# A nanobody against Shufflon protein B, side chain by side chain

The target was Shufflon protein B from Enterobacteriaceae, or possibly one domain of it: MKCQSGRWQKVGEGDVQVVSVTAEAWRFPSATAWCPAGKKVTGGGANCFTPGGSIWLVHSTPAGDNGWVATCDTTQNKYASIIVHALCR

The starting binder was a nanobody of 119 residues: QWQLVESGGGLVQAGGSLRLSCTASGFTFRILYMGWYRQTAGNEREWVAFISRRGYPNYADSVKGRFTISRDNAKNTVYLQMNSLKPEDTAVYYCAAVVIKGYSFETYWGQGTPVTVSS

In silico complex, binder last:
């Protein structure tokens, strides 16, 4: 939305669609969530999971103009999981 | 409503074996990550073993080579085979189920089954 003549106007159209992708990997799970055809990525994020200890989100960024890529690191020799979300408009 | 029911705990001599089971209901079992944690009095719950939806196992260093986690999706059950038990393994063992809800991982807990390993 932008302000014009003291009134707010909605900018853009269409619903934001959230695309979610999971992955599991030894120590460094990574995944890319891709927007459907005709939509562009407007945001994204990820959540990391490992049992028994800490895990870090170490990479989270747009993948071109239509996806979101992220990576977790457990810093330990074990399997971990990621879920990546792309907000698509 | 969901439910996690542990069984198989009890008293065993050091060097012995036990097999714990945890049956889940009210979940879609195939999509669950499943695991075992344990707790002694005055301490936080400690992770023991964990098995992913695709069957990838993880073990705490203290139990590697002695404990084996497995799952049977047809029976909605996860197992922990505990061999070469030590007095240090004495604890209440809790089943955990982890599911993706919305944008995050959520953990659900059973009520626990006591294991006592006598020397």

The site lay mostly on the target's strands, with neighboring loops contributing P51, G52 and K78. The nanobody's CDR3 loop covered a largely hydrophobic stretch that included target V18, F49 and I83, while CDR1 and CDR2 met the region around the acidic E24 and aromatic Y79. From the binder's framework, W47 rested against target P51 and G52.

All structures and effects on binding described here were predicted by computation, and none was measured in a lab. Residues are numbered sequentially along each chain, without an antibody numbering scheme. Each mutant was built from, and compared with, the best design so far, called the template.

## The CDR2 and CDR3 contacts

The first mutant combined Y56→T in CDR2 with Y103→G in CDR3, and was predicted to leave binding about the same. Threonine still touched target Y79, as the tyrosine had. Glycine gave up the ring's contacts with target V18 and H85 but kept the hydrogen bond to H85, which came from the binder's backbone. Binder N58 also lost touch with target K78. Neither tyrosine ring appeared essential, and the starting design remained the template.

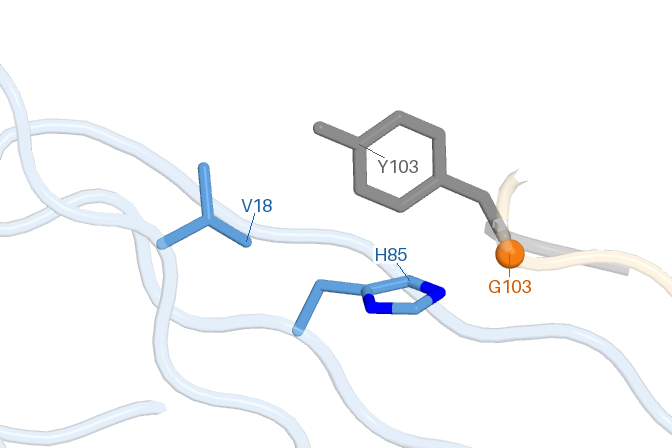
Y103→G beside target V18 and H85, with the old side chain in gray, the new one in orange and the target's residues in blue. Dashes in these pictures mark polar contacts in a single prediction; only those that persist from model to model count as bonds in the text.

F50→Y, in CDR2, made little difference to predicted binding. Both rings lay against target F49 and P51, and the added hydroxyl found no hydrogen-bonding partner on the target. The template kept its phenylalanine.

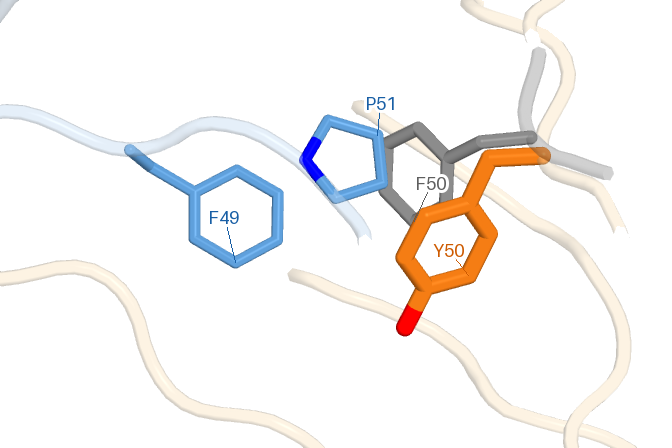
F50→Y with target F49 and P51.

Pairing S52→K in CDR2 with F105→D in CDR3 was predicted to diminish binding sharply. In the template, S52 hydrogen-bonded to target E24, and F105 nestled among target N47, C48, F49, S81 and I83. The mutant could not be placed reliably on the target, so its contacts were unknown. Replacing a well-surrounded ring with a carboxylate was a plausible cause, since charges are costly to remove from water, but the long lysine may have contributed too. Both mutations were dropped.

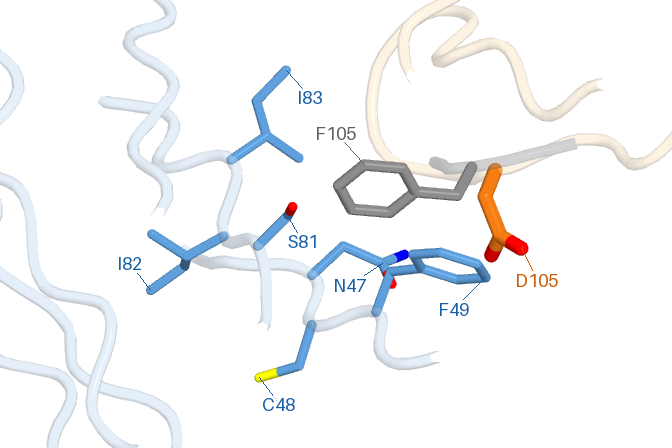
F105→D, with the mutant laid onto the template's pose, among target N47, C48, F49, S81, I82 and I83.

With N58→W in CDR2, predicted binding held steady. The asparagine had touched target K78 and Y79 and hydrogen-bonded to the backbone of Y79. Tryptophan lay against P51 and Y79 without that bond, and the bond from binder S52 to target E24 also disappeared. New nonpolar contact may have offset the polar losses, and the template stayed as it was.

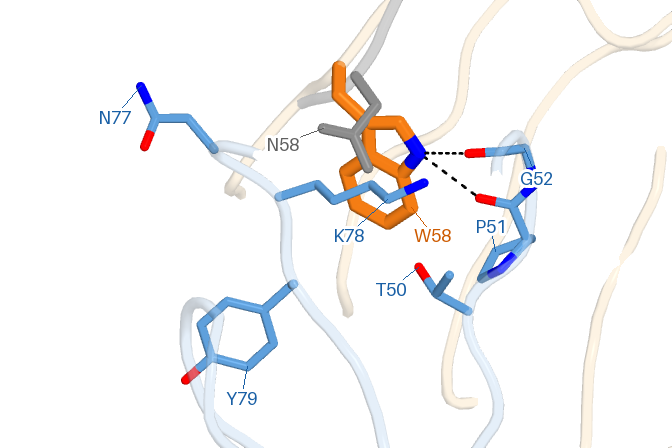
N58→W, with the old binder laid onto the new pose, near target P51, K78 and Y79.

## Around target E24

The CDR2 charge reversal R54→E was predicted to have no appreciable effect on binding. Arginine had only grazed target E24, whereas glutamate put a like charge close to it, and binder N58 lost its contact with target K78. Any repulsion seemed to cost little, perhaps because water screened a position so loosely engaged. The mutation was not kept.

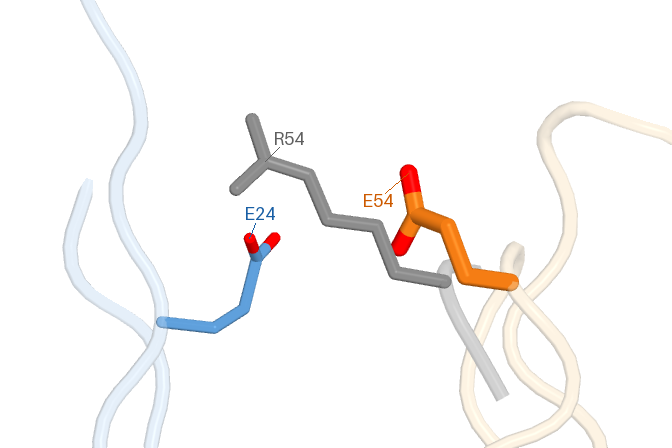
R54→E next to target E24.

In CDR1, Y33→W was predicted to boost binding. Tyrosine had contacted target E24 and S81. Tryptophan kept both, added a hydrogen bond to E24 and reached F49, P51 and A80. An indole offers a broad nonpolar face and an NH donor, a combination that plausibly suited this mixed patch. The mutant became the template.

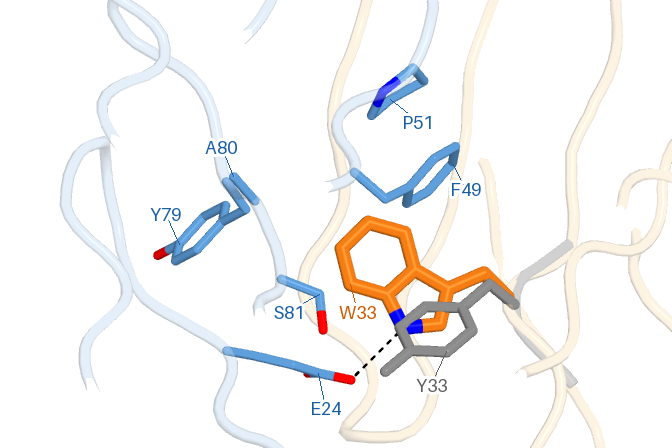
Y33→W among target E24, F49, P51, Y79, A80 and S81.

R53→S, in CDR2, left predicted binding essentially unchanged. R53 had hydrogen-bonded to target T22 in the starting design, but in the W33 template it formed a salt bridge and a backbone hydrogen bond with E24. Serine preserved the backbone bond and replaced the salt bridge with a hydrogen bond of its own. The positive charge therefore looked dispensable, although the template was not replaced.

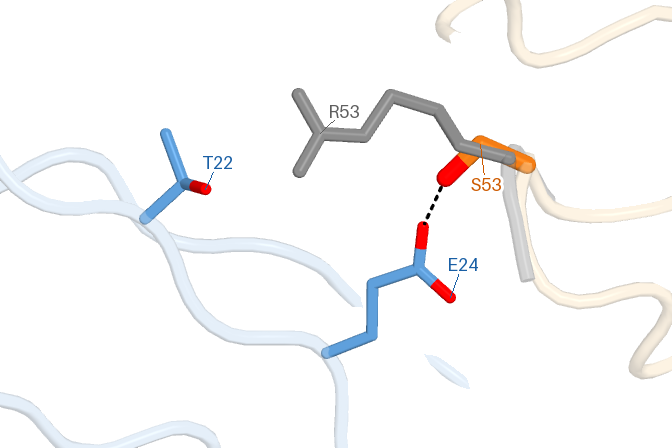
R53→S beside target T22 and E24.

## CDR2 along target K78 and Y79

N58→E was predicted neither to boost nor to diminish binding. Glutamate retained the asparagine's contacts with target P51 and K78 and its hydrogen bond to the Y79 backbone, while losing the rest of its contact with Y79. No salt bridge formed with K78 despite the opposite charges, and the mutation was set aside.

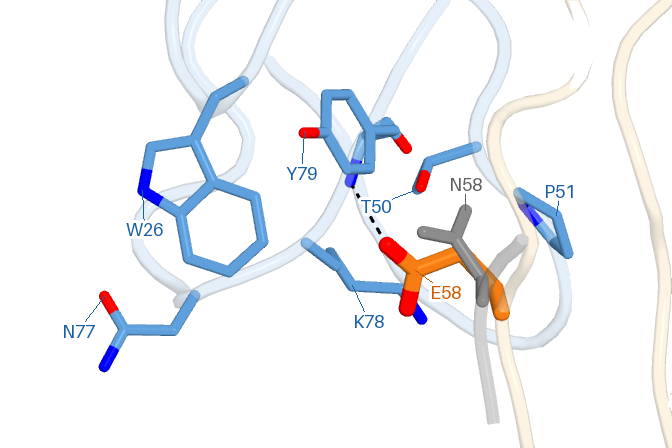
N58→E with nearby target residues including P51, K78 and Y79.

Together, R53→N and N58→G were predicted to diminish binding. N53 only brushed target E24, without the arginine's salt bridge or backbone bond, and G58 made no lasting contact with the target. Nearby, binder S52 exchanged its bond to E24 for a contact with Y79, and binder R54 came away from E24. CDR2 seemed to have loosened at both positions, possibly helped by glycine's flexibility, but neither mutation could be blamed alone. The pair was discarded.

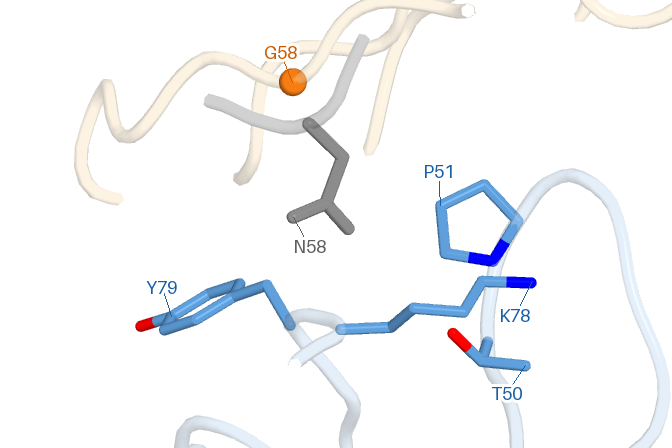
N58→G beside target T50, P51, K78 and Y79.

For N58→M, predicted binding stayed level with the template. Methionine touched target P51 and Y79 but lost K78 and the bond to the Y79 backbone. Binder S52 again switched from target E24 to Y79, and R54 again left E24. Because those same shifts were tolerated here, they probably did not account for the previous mutant's decline on their own. N58 stayed in place.

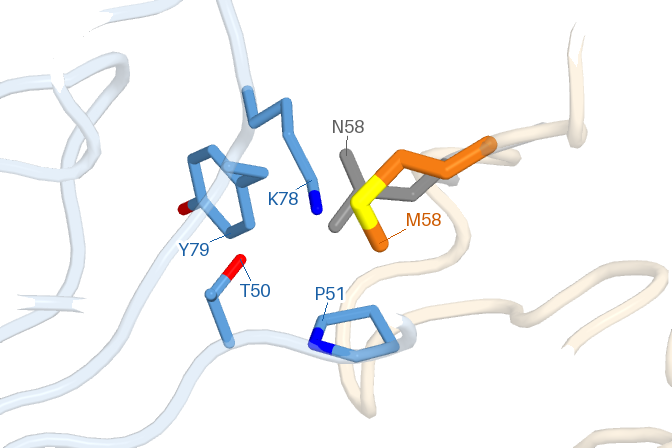
N58→M beside target T50, P51, K78 and Y79.

## The surface from target V18 to F49

Removing a hydroxyl in CDR3 with Y103→F had little effect on predicted binding. The ring still lay against target V18 and H85, while the residue's backbone hydrogen bond moved from H85 to N47. This agreed with the earlier tolerance of glycine at this position, and the tyrosine was retained.

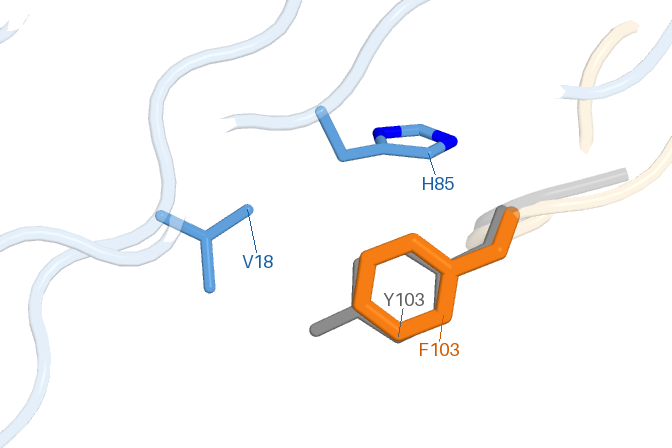
Y103→F against target V18 and H85.

W33→V, in CDR1, was predicted to bind about as well as the template. Valine touched only target F49, giving up the hydrogen bond to E24 and the contacts with E24, P51, A80 and S81. Binder R54 lost its hold on E24 as well. The contacts did not explain this result, which cautioned against attributing tryptophan's advantage over tyrosine simply to its reach or its hydrogen bond. W33 was carried on.

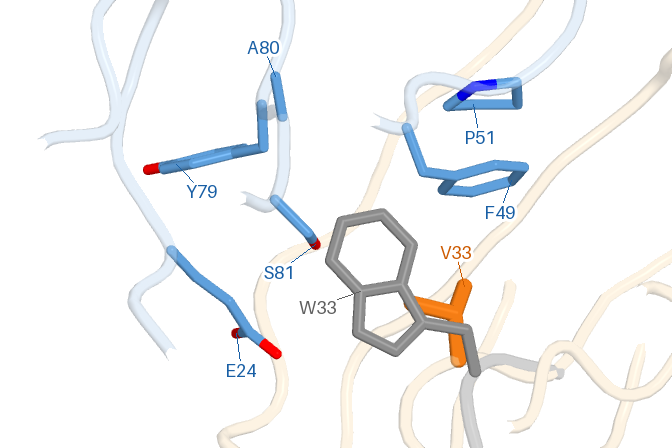
W33→V among target E24, F49, P51, Y79, A80 and S81.

The CDR3 mutation V98→A was predicted to diminish binding greatly. Alanine still touched target F49, as valine had, but other parts of the loop suffered: Y103 lost target V18, and F105 lost N47 and C48. A new hydrogen bond from binder R53 to target T22 did not make up the difference. Valine's branched side chain may have braced CDR3 so that its aromatic residues sat against the strands. The template kept V98.

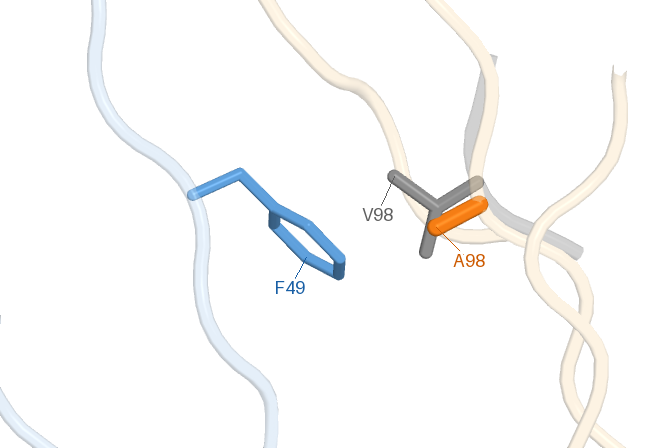
V98→A next to target F49.

## CDR2 between target E24, P51 and Y79

A mutant carrying F50→E and S52→M showed no clear change in predicted binding. Glutamate kept the phenylalanine's contact with target P51 but not with F49. Methionine replaced serine's hydrogen bond to E24 with close contacts to E24 and Y79, and binder R54 went from touching E24 to forming a salt bridge with it. Gains and losses may have cancelled, and neither mutation was adopted.

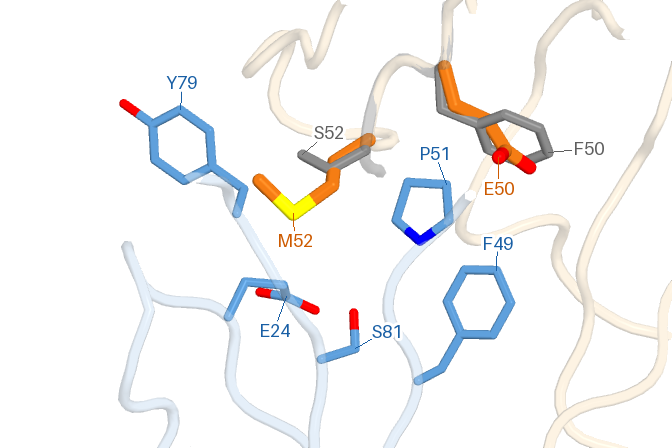
S52→M and F50→E with target E24, F49, P51, Y79 and S81.

R53→S combined with Y56→N was predicted to boost binding. S53 made only glancing contact with target E24, lacking the arginine's salt bridge and backbone bond. N56 stayed against Y79, as the tyrosine had, and gained a hydrogen bond to E24. Since R53→S alone had been neutral on the same template, the gain probably came from Y56→N, either by itself or in concert with the serine. An amide is a natural hydrogen-bond donor for a carboxylate. Both mutations entered the template.

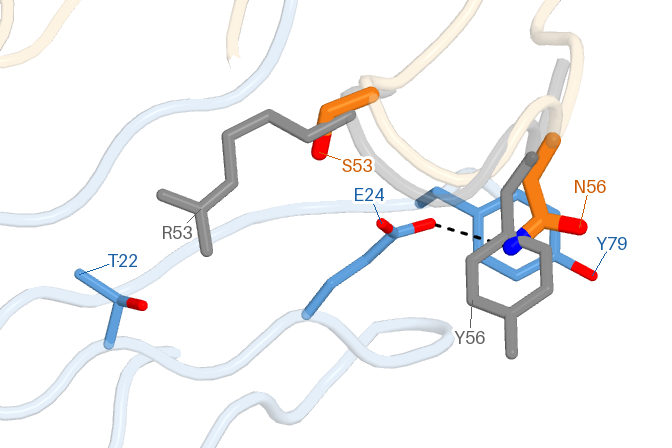
Y56→N and R53→S with target T22, E24 and Y79.

Introducing S52→R and S53→N was predicted to diminish binding. Arginine lay against target E24, but it lost serine's hydrogen bond and formed no salt bridge. N53 lacked even the faint E24 contact of S53. Binder W33 lost packing against target E24, P51 and Y79, although F105 gained a backbone hydrogen bond to N47. The bulky arginine may have disturbed W33, but N53 had also appeared in an earlier unfavorable pair, so the cause remained unresolved. The template kept both serines.

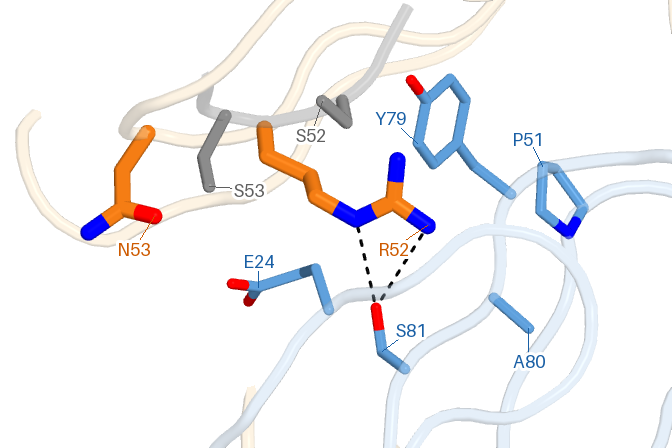
S52→R and S53→N near target E24, P51, Y79, A80 and S81.

N58→I left predicted binding much as it was. Isoleucine maintained the contacts with target P51, K78 and Y79, but its side chain could not hydrogen-bond to the Y79 backbone. Elsewhere, binder W33 swapped its packing against target S81 for a hydrogen bond, F50 lost target F49, and I100 lost target T22. The bond from position 58 again looked optional, and the mutation was not carried forward.

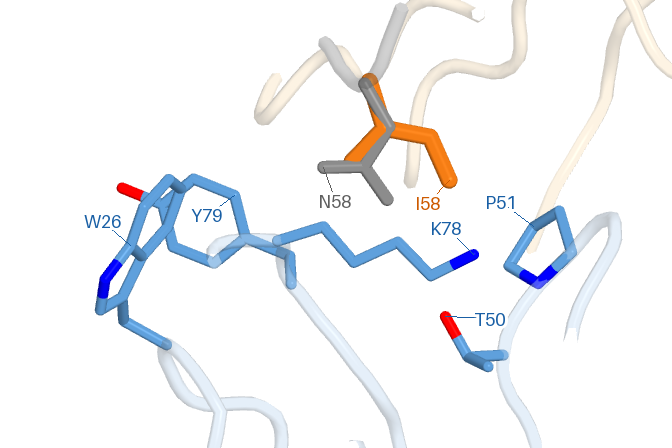
N58→I with nearby target residues including P51, K78 and Y79.

F50→N was predicted to boost binding. Asparagine kept the contact with target P51 and let go of F49. Binder W33 lost its packing against P51 and S81 while gaining a hydrogen bond to S81, and binder N58 drew away from P51. A smaller, polar neighbor may have let W33 settle more comfortably. However, the same S81 bond had appeared with N58→I to no benefit, so the contacts did not fully explain the gain. This mutant became the template.

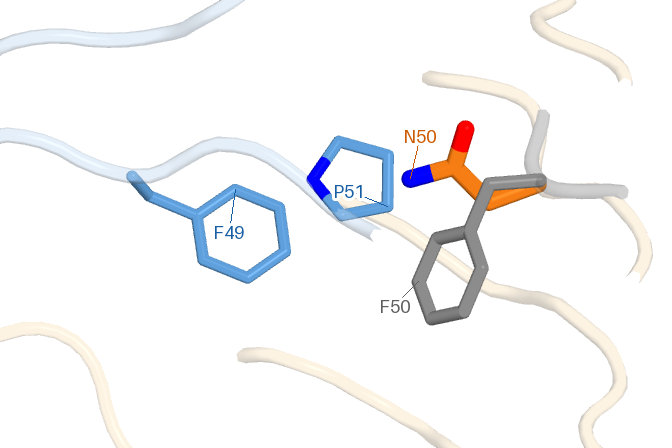
F50→N with target F49 and P51.

## The whole interface

The best design overall carried Y33→W, F50→N, R53→S and Y56→N, which together were predicted to boost binding greatly over the start.

Its sequence was: QWQLVESGGGLVQAGGSLRLSCTASGFTFRILWMGWYRQTAGNEREWVANISSRGNPNYADSVKGRFTISRDNAKNTVYLQMNSLKPEDTAVYYCAAVVIKGYSFETYWGQGTPVTVSS

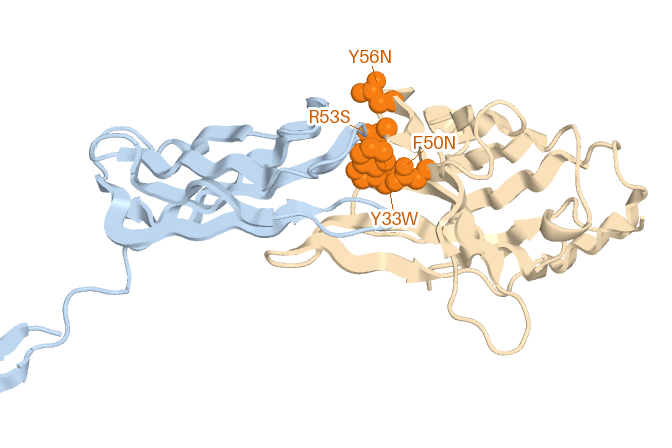
The whole final complex, with the target in pale blue, the binder in pale orange and the side chains that differ from the start as orange spheres.

In this confidently modelled interface, the predictions favored a hydrophobic CDR3 over the target's strands. Binder V98 sat against target F49, I100 against T22 and I83, and F105 across N47, C48, F49, S81, I82 and I83. Valine at 98 had the most direct support, while the case for an aromatic ring at 105 rested on its contacts and a double mutant. Position 103 bonded to the target through its backbone and was forgiving about its side chain. I100 and framework W47, which lay on target P51 and G52, were never varied.

Around target E24, P51 and Y79, the predictions favored compact, neutral polar residues in CDR2: asparagine at 50 beside P51, and serine at 52 and asparagine at 56 as hydrogen-bond partners for E24. At binder position 33 they preferred tryptophan to tyrosine, though valine did about as well as tryptophan. A positive charge at 53 or 54 offered no clear advantage despite the nearby acid, and position 58 accepted amide, acidic, aliphatic and aromatic side chains.

Above all, the predictions argued against trimming V98 to alanine and against combining aspartate at 105 with lysine at 52. They also disfavored every mutant with a long basic residue at 52, asparagine at 53 or glycine at 58, although each of these was seen only alongside another mutation.